# Fitting a nanobody to the strands of a copper-binding protein

A surface that mixes greasy side chains with polar groups poses a double problem: a binder must cover the former without leaving the latter short of hydrogen bonds. This site on a copper-binding protein from Pseudomonadota was such a surface, with methionines and threonines along its strands and a tryptophan and a proline in an adjoining loop. All structures and binding effects described here were computed, and none was tested experimentally.

Target sequence: MGKPAAGQTVHMANGKVTTVDTGTNVVTLAHEPVKSLNWPVMTMGFQVKDKMLLDKLIVGKTVDFEFTQAAKGYVITNE

Starting nanobody: QVQLQESGGGLVQAGGSLRLSCAASGNISSLDESGWYRQAPGKEREFVAAIDSKGTTEYADSVKGRFTISRDNAKNTVYLQMNSLKPEDTAVYYCASDYNRYWGQGTQVTVSS

The predicted pose of the binder on its target:
């Protein structure tokens, strides 16, 4: 499936996985600042729609990840 | 499971103040963190402020010293006091809870010069 969404910004971040909720597919990460969005160091929740990505996000692991804004919240698109 | 409803938005002149409210209902016994985000036309949604169950707060640099987040656990409500408003604060303000798991529908804040 192509992704022709013009204007969709991919943001990059680094963070430590703090919780994984497989019932809702929400992962929380304590992340370093995200300059593209002027986010400080903070803990935030992200949706993970791809099961293979979700399986890679293990509590305690520090990851580099990519995310986009969704209509509500934010979605991890790559790890 | 959790519903969030923002209120308190409106039109205000630069230098003025508004207080936003976010009332939570439903299965709220597990809520730990709440926050405010805003989105202006043509821009991505940005973080404004957050508060956890211990009362620890975090703010975006652009609002520090002007905005204050607080919570009233008895009312299951989170507030954003916005002082010294500027035209660049114009946006739809959204509350979110449980580390962005739940989101409200948004309330418009418009700051005129």
């Amino acid at each position: 499936m192509g992704k022709p969404a013009a204007g969709q910004t991919v943001h990059m971040a680094n963070g430590k996985v703090t919780t994984v909720d497989t019932g809702t597919n929400v992962v929380t990460l304590a992340h370093e600042p995200v300059k593209s969005l002027n986010w400080p160091v903070m803990t935030m929740g992200f949706q993970v729609k791809d099961k293979m990505l979700l399986d890679k996000l293990i509590v305690g692991k520090t990851v580099d990840f990519e995310f986009t804004q969704a209509a509500k919240g934010y979605v991890i698109t790559n790890e | 499971q959790v519903q969030l409803q923002e209120s308190g938005g409106g039109l205000v002149q630069a230098g003025g103040s508004l207080r936003l409210s976010c009332a939570a209902s439903g299965n709220i016994s597990s809520l730990d963190e709440s926050g405010w985000y805003r989105q202006a036309p043509g821009k991505e949604r940005e973080f404004v402020a957050a508060i956890d169950s211990k009362g620890t707060t975090e703010y975006a640099d652009s609002v520090k010293g002007r905005f204050t987040i607080s919570r009233d656990n008895a009312k299951n409500t989170v507030y954003l006091q916005m002082n010294s408003l500027k035209p660049e604060d114009t946006a739809v303000y959204y509350c979110a809870s449980d580390y962005n798991r739940y989101w409200g529908q948004g309330t418009q804040v418009t700051v005129s010069s």

Residues are numbered sequentially along each chain, not by an antibody scheme. Each variant was made from the template, the best design up to that point.

## 1. Y99→I

In the nanobody's CDR3, Y99 lay against target T28, T43 and M44 and shared a backbone hydrogen bond with target G45. With isoleucine there, predicted binding was much weaker. No reliable pose emerged, though a side chain branched near the backbone may have suited this loop poorly.

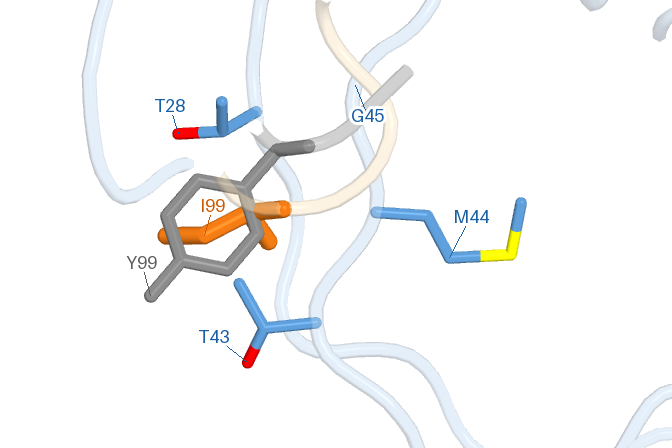
Y99→I beside target T28, T43, M44 and G45, with the old side chain gray, the new one orange and target residues blue. The close-ups each come from a single predicted structure, whose polar contacts are dashed; the description keeps to bonds found in a majority of the models.

## 2. Y99→D/R101→V

Aspartate replaced the same tyrosine, while valine replaced R101, which formed a salt bridge with target D21. The variant scored far below the template. It could not be placed with confidence, perhaps because both the ring's packing and the charge pair were gone.

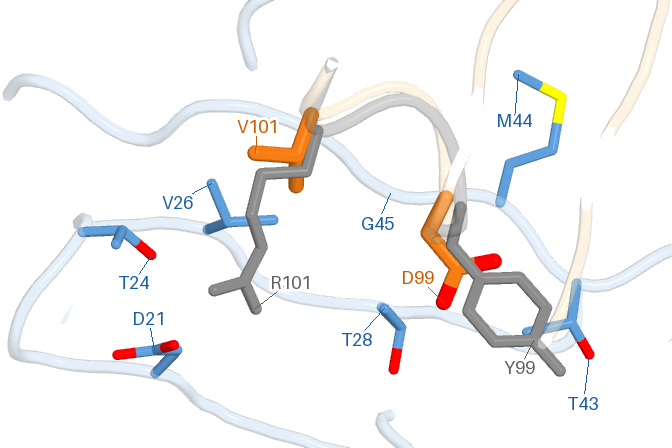
Y99→D/R101→V overlaid on the template's pose, near target D21, V26, T43 and M44.

## 3. E33→N/D98→G/Y99→D/R101→V

The previous pair returned alongside substitutions at E33 in CDR1 and D98 in CDR3, neither of which touched the target consistently. Predicted binding improved, and this became the template.

D99 rested on target T43 and kept the backbone bond, while V101 met target V26. Binder N100 gained hydrogen bonds to the backbone of target T43 and G45, although binder F47 lost packing on target W39 and M42. N33 and G98 made no steady contact, yet together they distinguished this variant from the last. Removing two negative charges or loosening the loop may have let CDR3 settle.

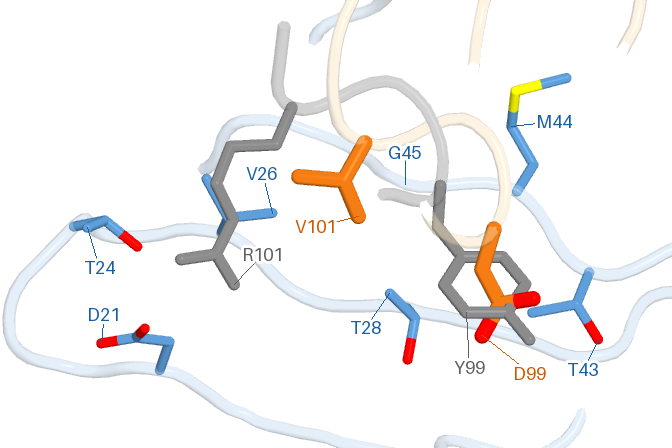
Y99→D/R101→V among target D21, V26, T43 and G45.

## 4. E58→Y

Tyrosine replaced CDR2 residue E58, which leaned on target P40. Predicted binding was reduced. The ring only grazed target P40 and V41, and binder N100 lost its backbone bond to target G45, suggesting that the added bulk brought no useful fit.

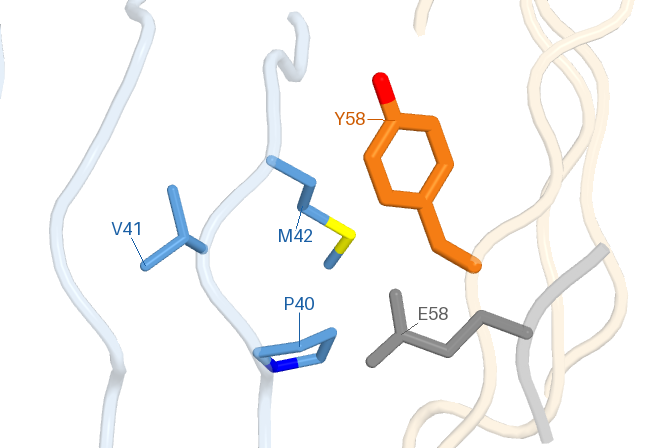
E58→Y beside target P40, V41 and M42.

## 5. N100→M

N100, which touched target M44 and hydrogen-bonded to the backbone on either side of it, became methionine. This variant scored above the template and replaced it.

M100 gave up those bonds and nestled against target M42 and M44, where a flexible, nonpolar chain probably matched its neighbors better than an amide. Binder N33 now bonded to the backbone of target T43. In the framework, Y37 shifted from target M44 to W39, and R45 gained a hydrogen bond to target Y74.

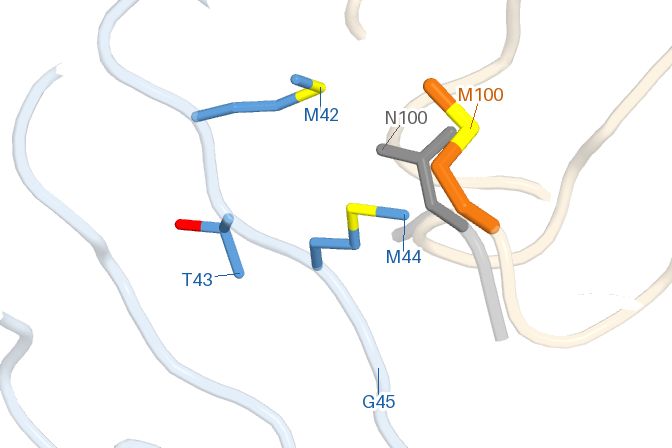
N100→M along target M42, T43, M44 and G45.

## 6. D99→Y/M100→N

The starting residues returned in place of D99, which sat on target T43, and M100, which touched target M42 and M44. Predicted binding fell sharply. Y99 reached target T43 and M44, but N100 touched only M44, and framework packing on target W39 and M42 disappeared. The ring apparently could not offset those losses.

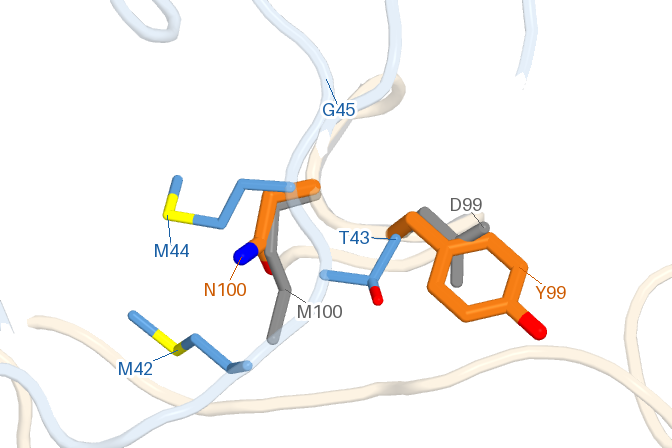
D99→Y/M100→N with target M42, T43, M44 and G45.

## 7. M100→I

Isoleucine took the place of M100 against the two target methionines. The result scored far below the template and had no dependable pose. Hydrophobicity alone seemed insufficient, and methionine's reach or unbranched shape may have mattered.

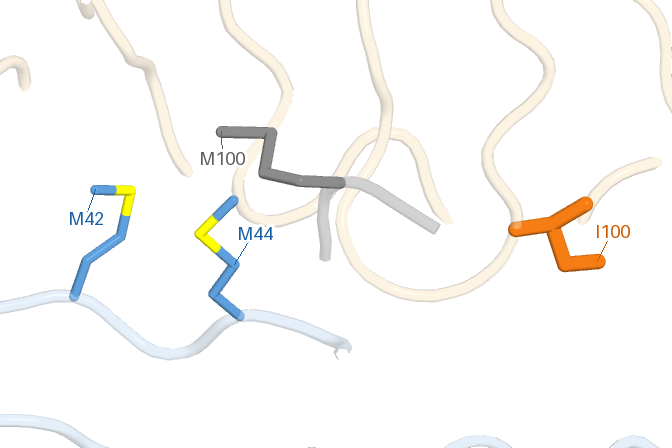
M100→I overlaid on the template's pose, beside target M42 and M44.

## 8. D99→F

D99, in contact with target T43 and G45, was exchanged for phenylalanine. Predicted binding was weaker. F99 kept both contacts and added target M44, but binder Q39 lost its hydrogen bond to target Q69. Accommodating the ring may have shifted the framework.

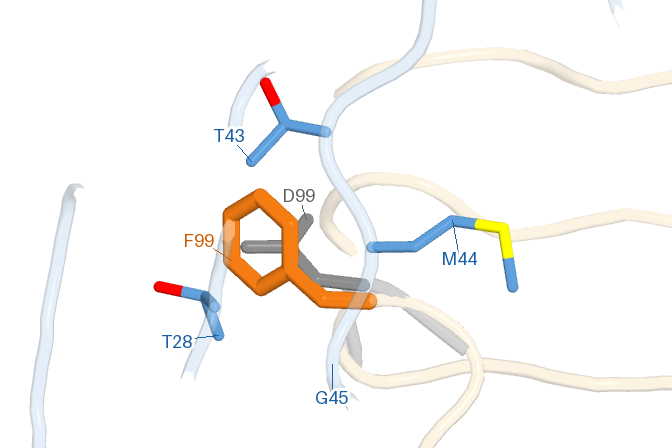
D99→F near target T28, T43, M44 and G45.

## 9. D99→E

Glutamate lengthened the acidic side chain on target T43 by one carbon. This greatly reduced predicted binding. E99 retained the backbone bond but left T43, and binder R45 lost hydrogen bonds to target A70, G73 and Y74. With charge unchanged, geometry was the likelier cause.

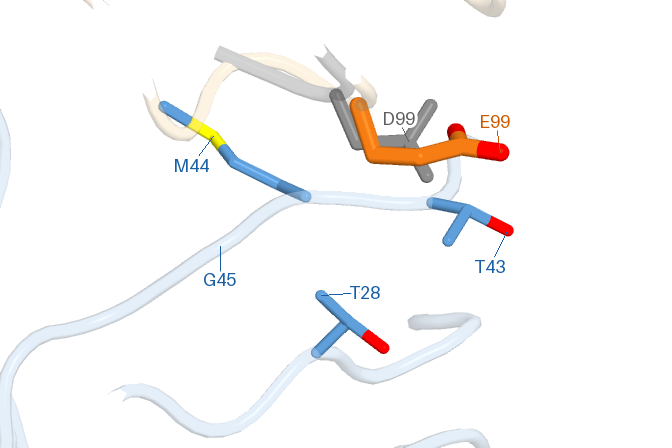
D99→E beside target T28, T43, M44 and G45.

## 10. D99→R

Arginine reversed the charge of D99, next to target T43. The variant scored far below the template. R99 kept the backbone bond but lay against target T28 instead, and binder R45 lost its bond to target Y74. Long side chains of either charge seemed to fit poorly over T43.

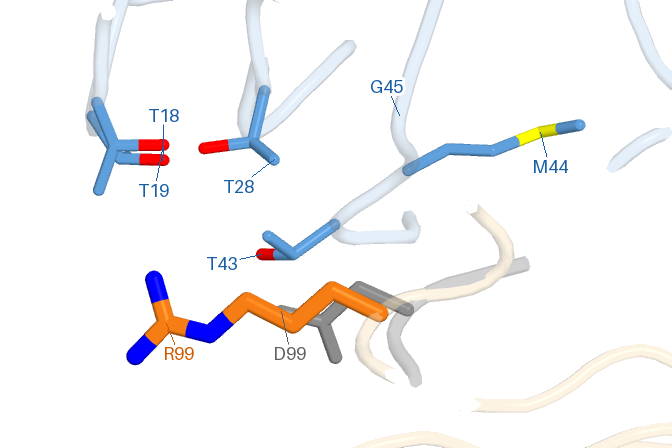
D99→R among target T18, T19, T28 and T43.

## 11. A50→V

A50 in CDR2, which had no regular contact with the target, was enlarged to valine. Predicted binding was stronger, and the substitution was carried forward. V50 just brushed target M42. It may have filled a small nonpolar gap, though so light a contact explained little.

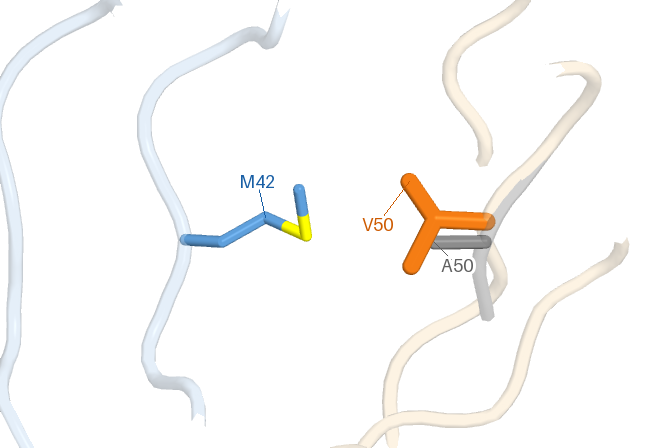
A50→V facing target M42.

## 12. M100→N

M100, resting on target M44 in this template, reverted to asparagine alone. Predicted binding became much weaker. N100 still touched M44 and bonded to the backbone of target T43, but binder N33 lost its own bond there. Binder Y37's packing on target W39 and binder R45's bond to target Y74 also vanished. This mirrored variant 5, suggesting that methionine supported contacts well beyond its own.

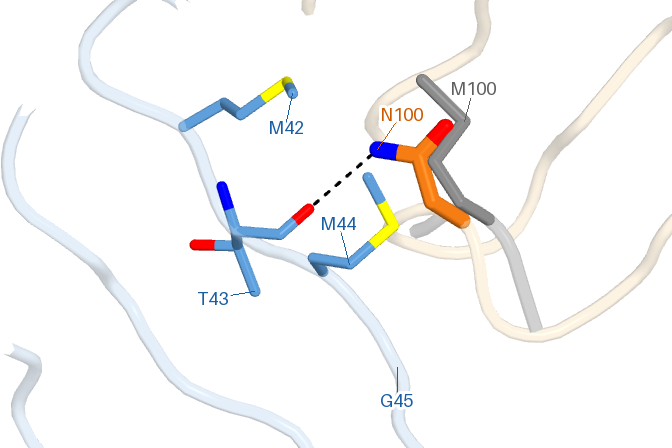
M100→N along target M42, T43, M44 and G45.

## 13. D99→N/V101→P

An amide replaced D99 on target T43, and proline replaced V101 on target V26. The pair scored far below the template, with no trustworthy pose. Proline may have distorted the CDR3 backbone, but neither substitution was tested alone.

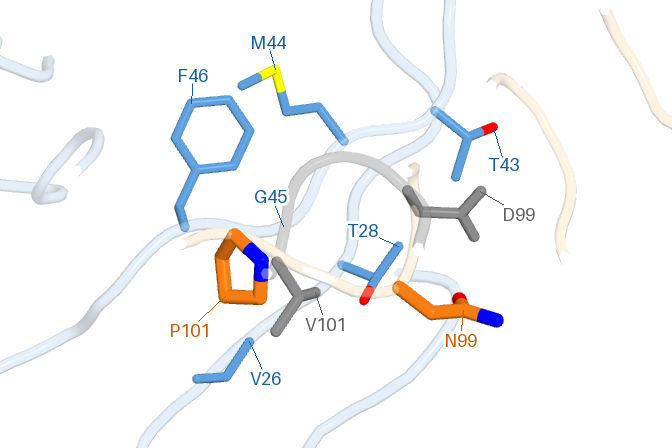
D99→N/V101→P near target V26, T43, G45 and F46.

## 14. N33→S

N33, hydrogen-bonded to the backbone of target T43, was shortened to serine. Predicted binding was essentially unchanged, and the template kept asparagine. S33 made no lasting contact, so that bond probably contributed little.

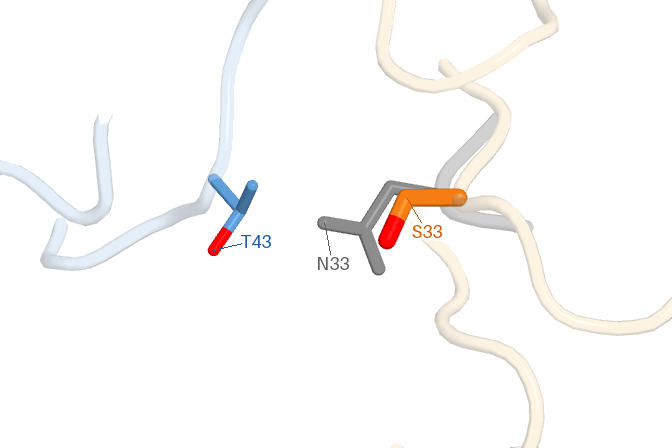
N33→S beside target T43.

## 15. V50→A/D99→Y/M100→G/V101→Q

These substitutions changed V50, lightly touching target M42, and D99, M100 and V101, which lay on target T43, M44 and V26 respectively. Predicted binding was greatly reduced. Y99 covered target T43 and M44, but A50 and Q101 had no steady partners, and G100 only skimmed target M44 and G73. Lost nonpolar packing was a plausible cause, though no single substitution could be blamed.

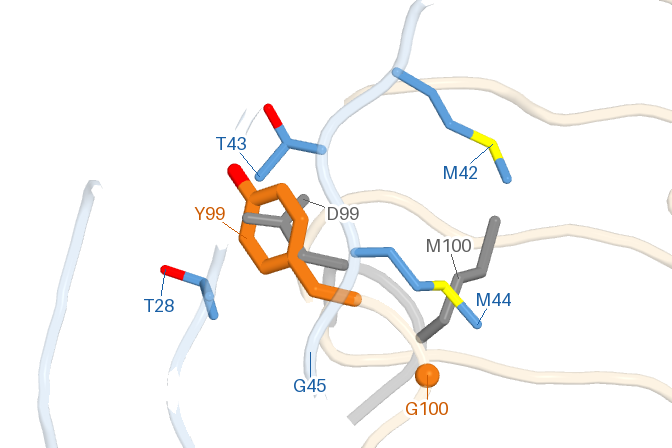
D99→Y/M100→G with target T28, M42, T43 and M44.

## 16. E58→V/D99→L

Two acidic residues became aliphatic: E58 on target P40 and D99 on target T43. The variant scored above the template and succeeded it. V58 and L99 kept the same partners, including the backbone bond to target G45. Covering a proline ring and a threonine methyl with hydrocarbon probably cost less than stripping water from carboxylates, although each substitution's share remained unknown.

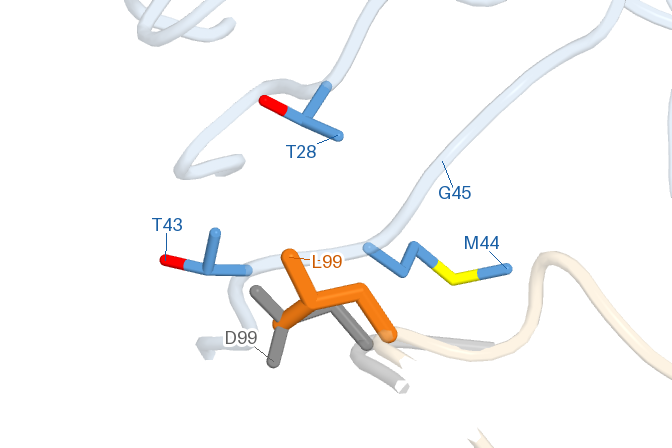
D99→L near target T28, T43, M44 and G45.

## 17. V101→Q

Glutamine replaced V101 against target V26. Predicted binding dropped steeply. Q101 still touched V26, so the contacts did not explain the result, but a polar amide may have been a poor partner for valine.

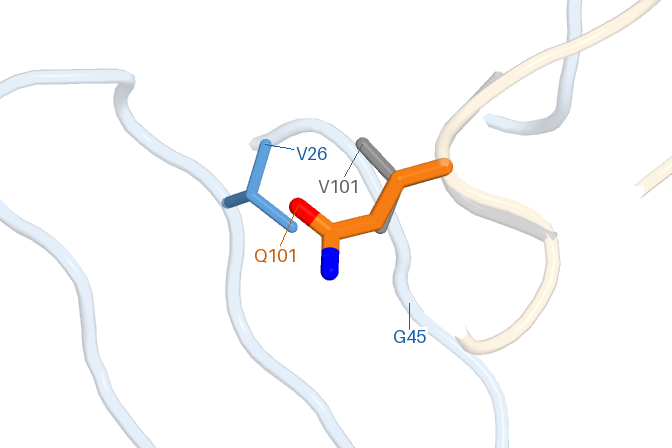
V101→Q beside target V26 and G45.

## 18. V58→Y/G98→A/L99→Y/M100→N

This variant altered G98, which had no steady contact, along with V58, L99 and M100, which met target P40, T43 and M44 respectively. It scored far below the template. Those contacts persisted, Y99 added target T28 and M44, and A98 stayed clear. However, the framework lost packing on target W39 and hydrogen bonds from binder Q39 and R45 to target Q69 and Y74. Variant 12 suggested that losing methionine contributed.

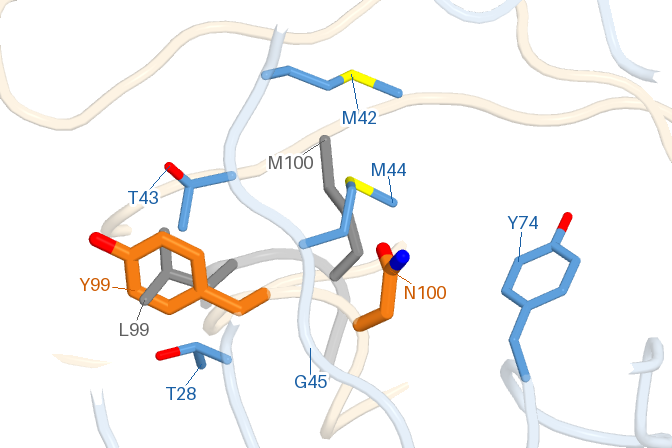
L99→Y/M100→N among target T28, M42, T43, M44 and Y74.

## 19. N33→T/V50→R

Threonine replaced N33, bonded to target T43, and arginine replaced V50, by now seated against target M42. Predicted binding was far weaker, and the pose was uncertain. Since position 33 had tolerated serine, a bulky charge beside M42 was the likelier problem, though it was not isolated.

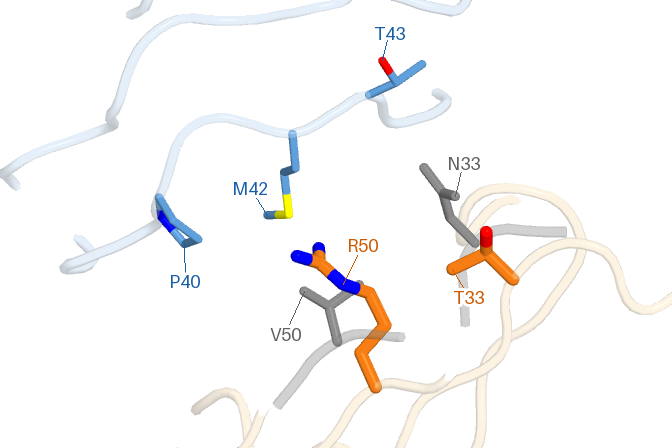
N33→T/V50→R near target P40, M42 and T43.

## The resulting design and the target's preferences

Variant 16 was the best overall, carrying E33→N/A50→V/E58→V/D98→G/Y99→L/N100→M/R101→V. It scored far above the starting nanobody and had a confidently modeled interface.

Final sequence: QVQLQESGGGLVQAGGSLRLSCAASGNISSLDNSGWYRQAPGKEREFVAVIDSKGTTVYADSVKGRFTISRDNAKNTVYLQMNSLKPEDTAVYYCASGLMVYWGQGTQVTVSS

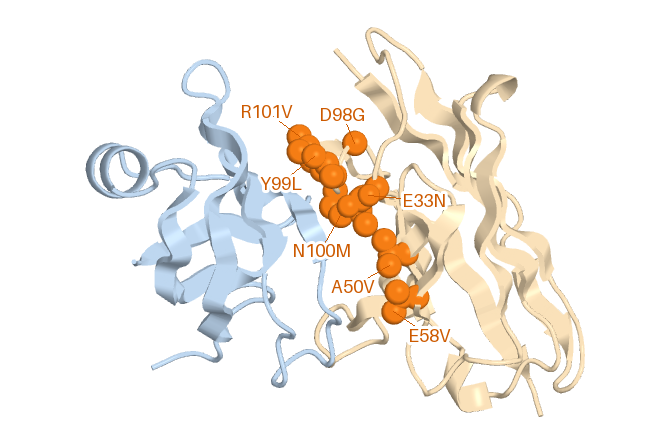
The final complex, with the target pale blue, the binder pale orange and side chains that differ from the start as orange spheres.

The predictions favored a CDR3 held to target G45 by a backbone hydrogen bond, with L99, M100 and V101 covering target T43, M44 and V26. Compact valines at binder positions 50 and 58 extended this nonpolar face over target M42 and P40. Small, neutral residues at binder positions 33 and 98 were favored as a pair.

The unchanged framework carried the rest. Its Y37 and F47 covered the target's W39–P40 loop, while Q39, R45 and W103 held the target stretch from Q69 to Y74, and E44 bonded to target H11.

In the binder, the predictions disfavored asparagine or isoleucine at 100, glutamine at 101, tyrosine at 58, and phenylalanine or long charged residues at 99. Isoleucine at 99 also fared poorly in the starting loop. Overall, they favored nonpolar side chains shaped to fit the strands while leaving the framework's contacts in place.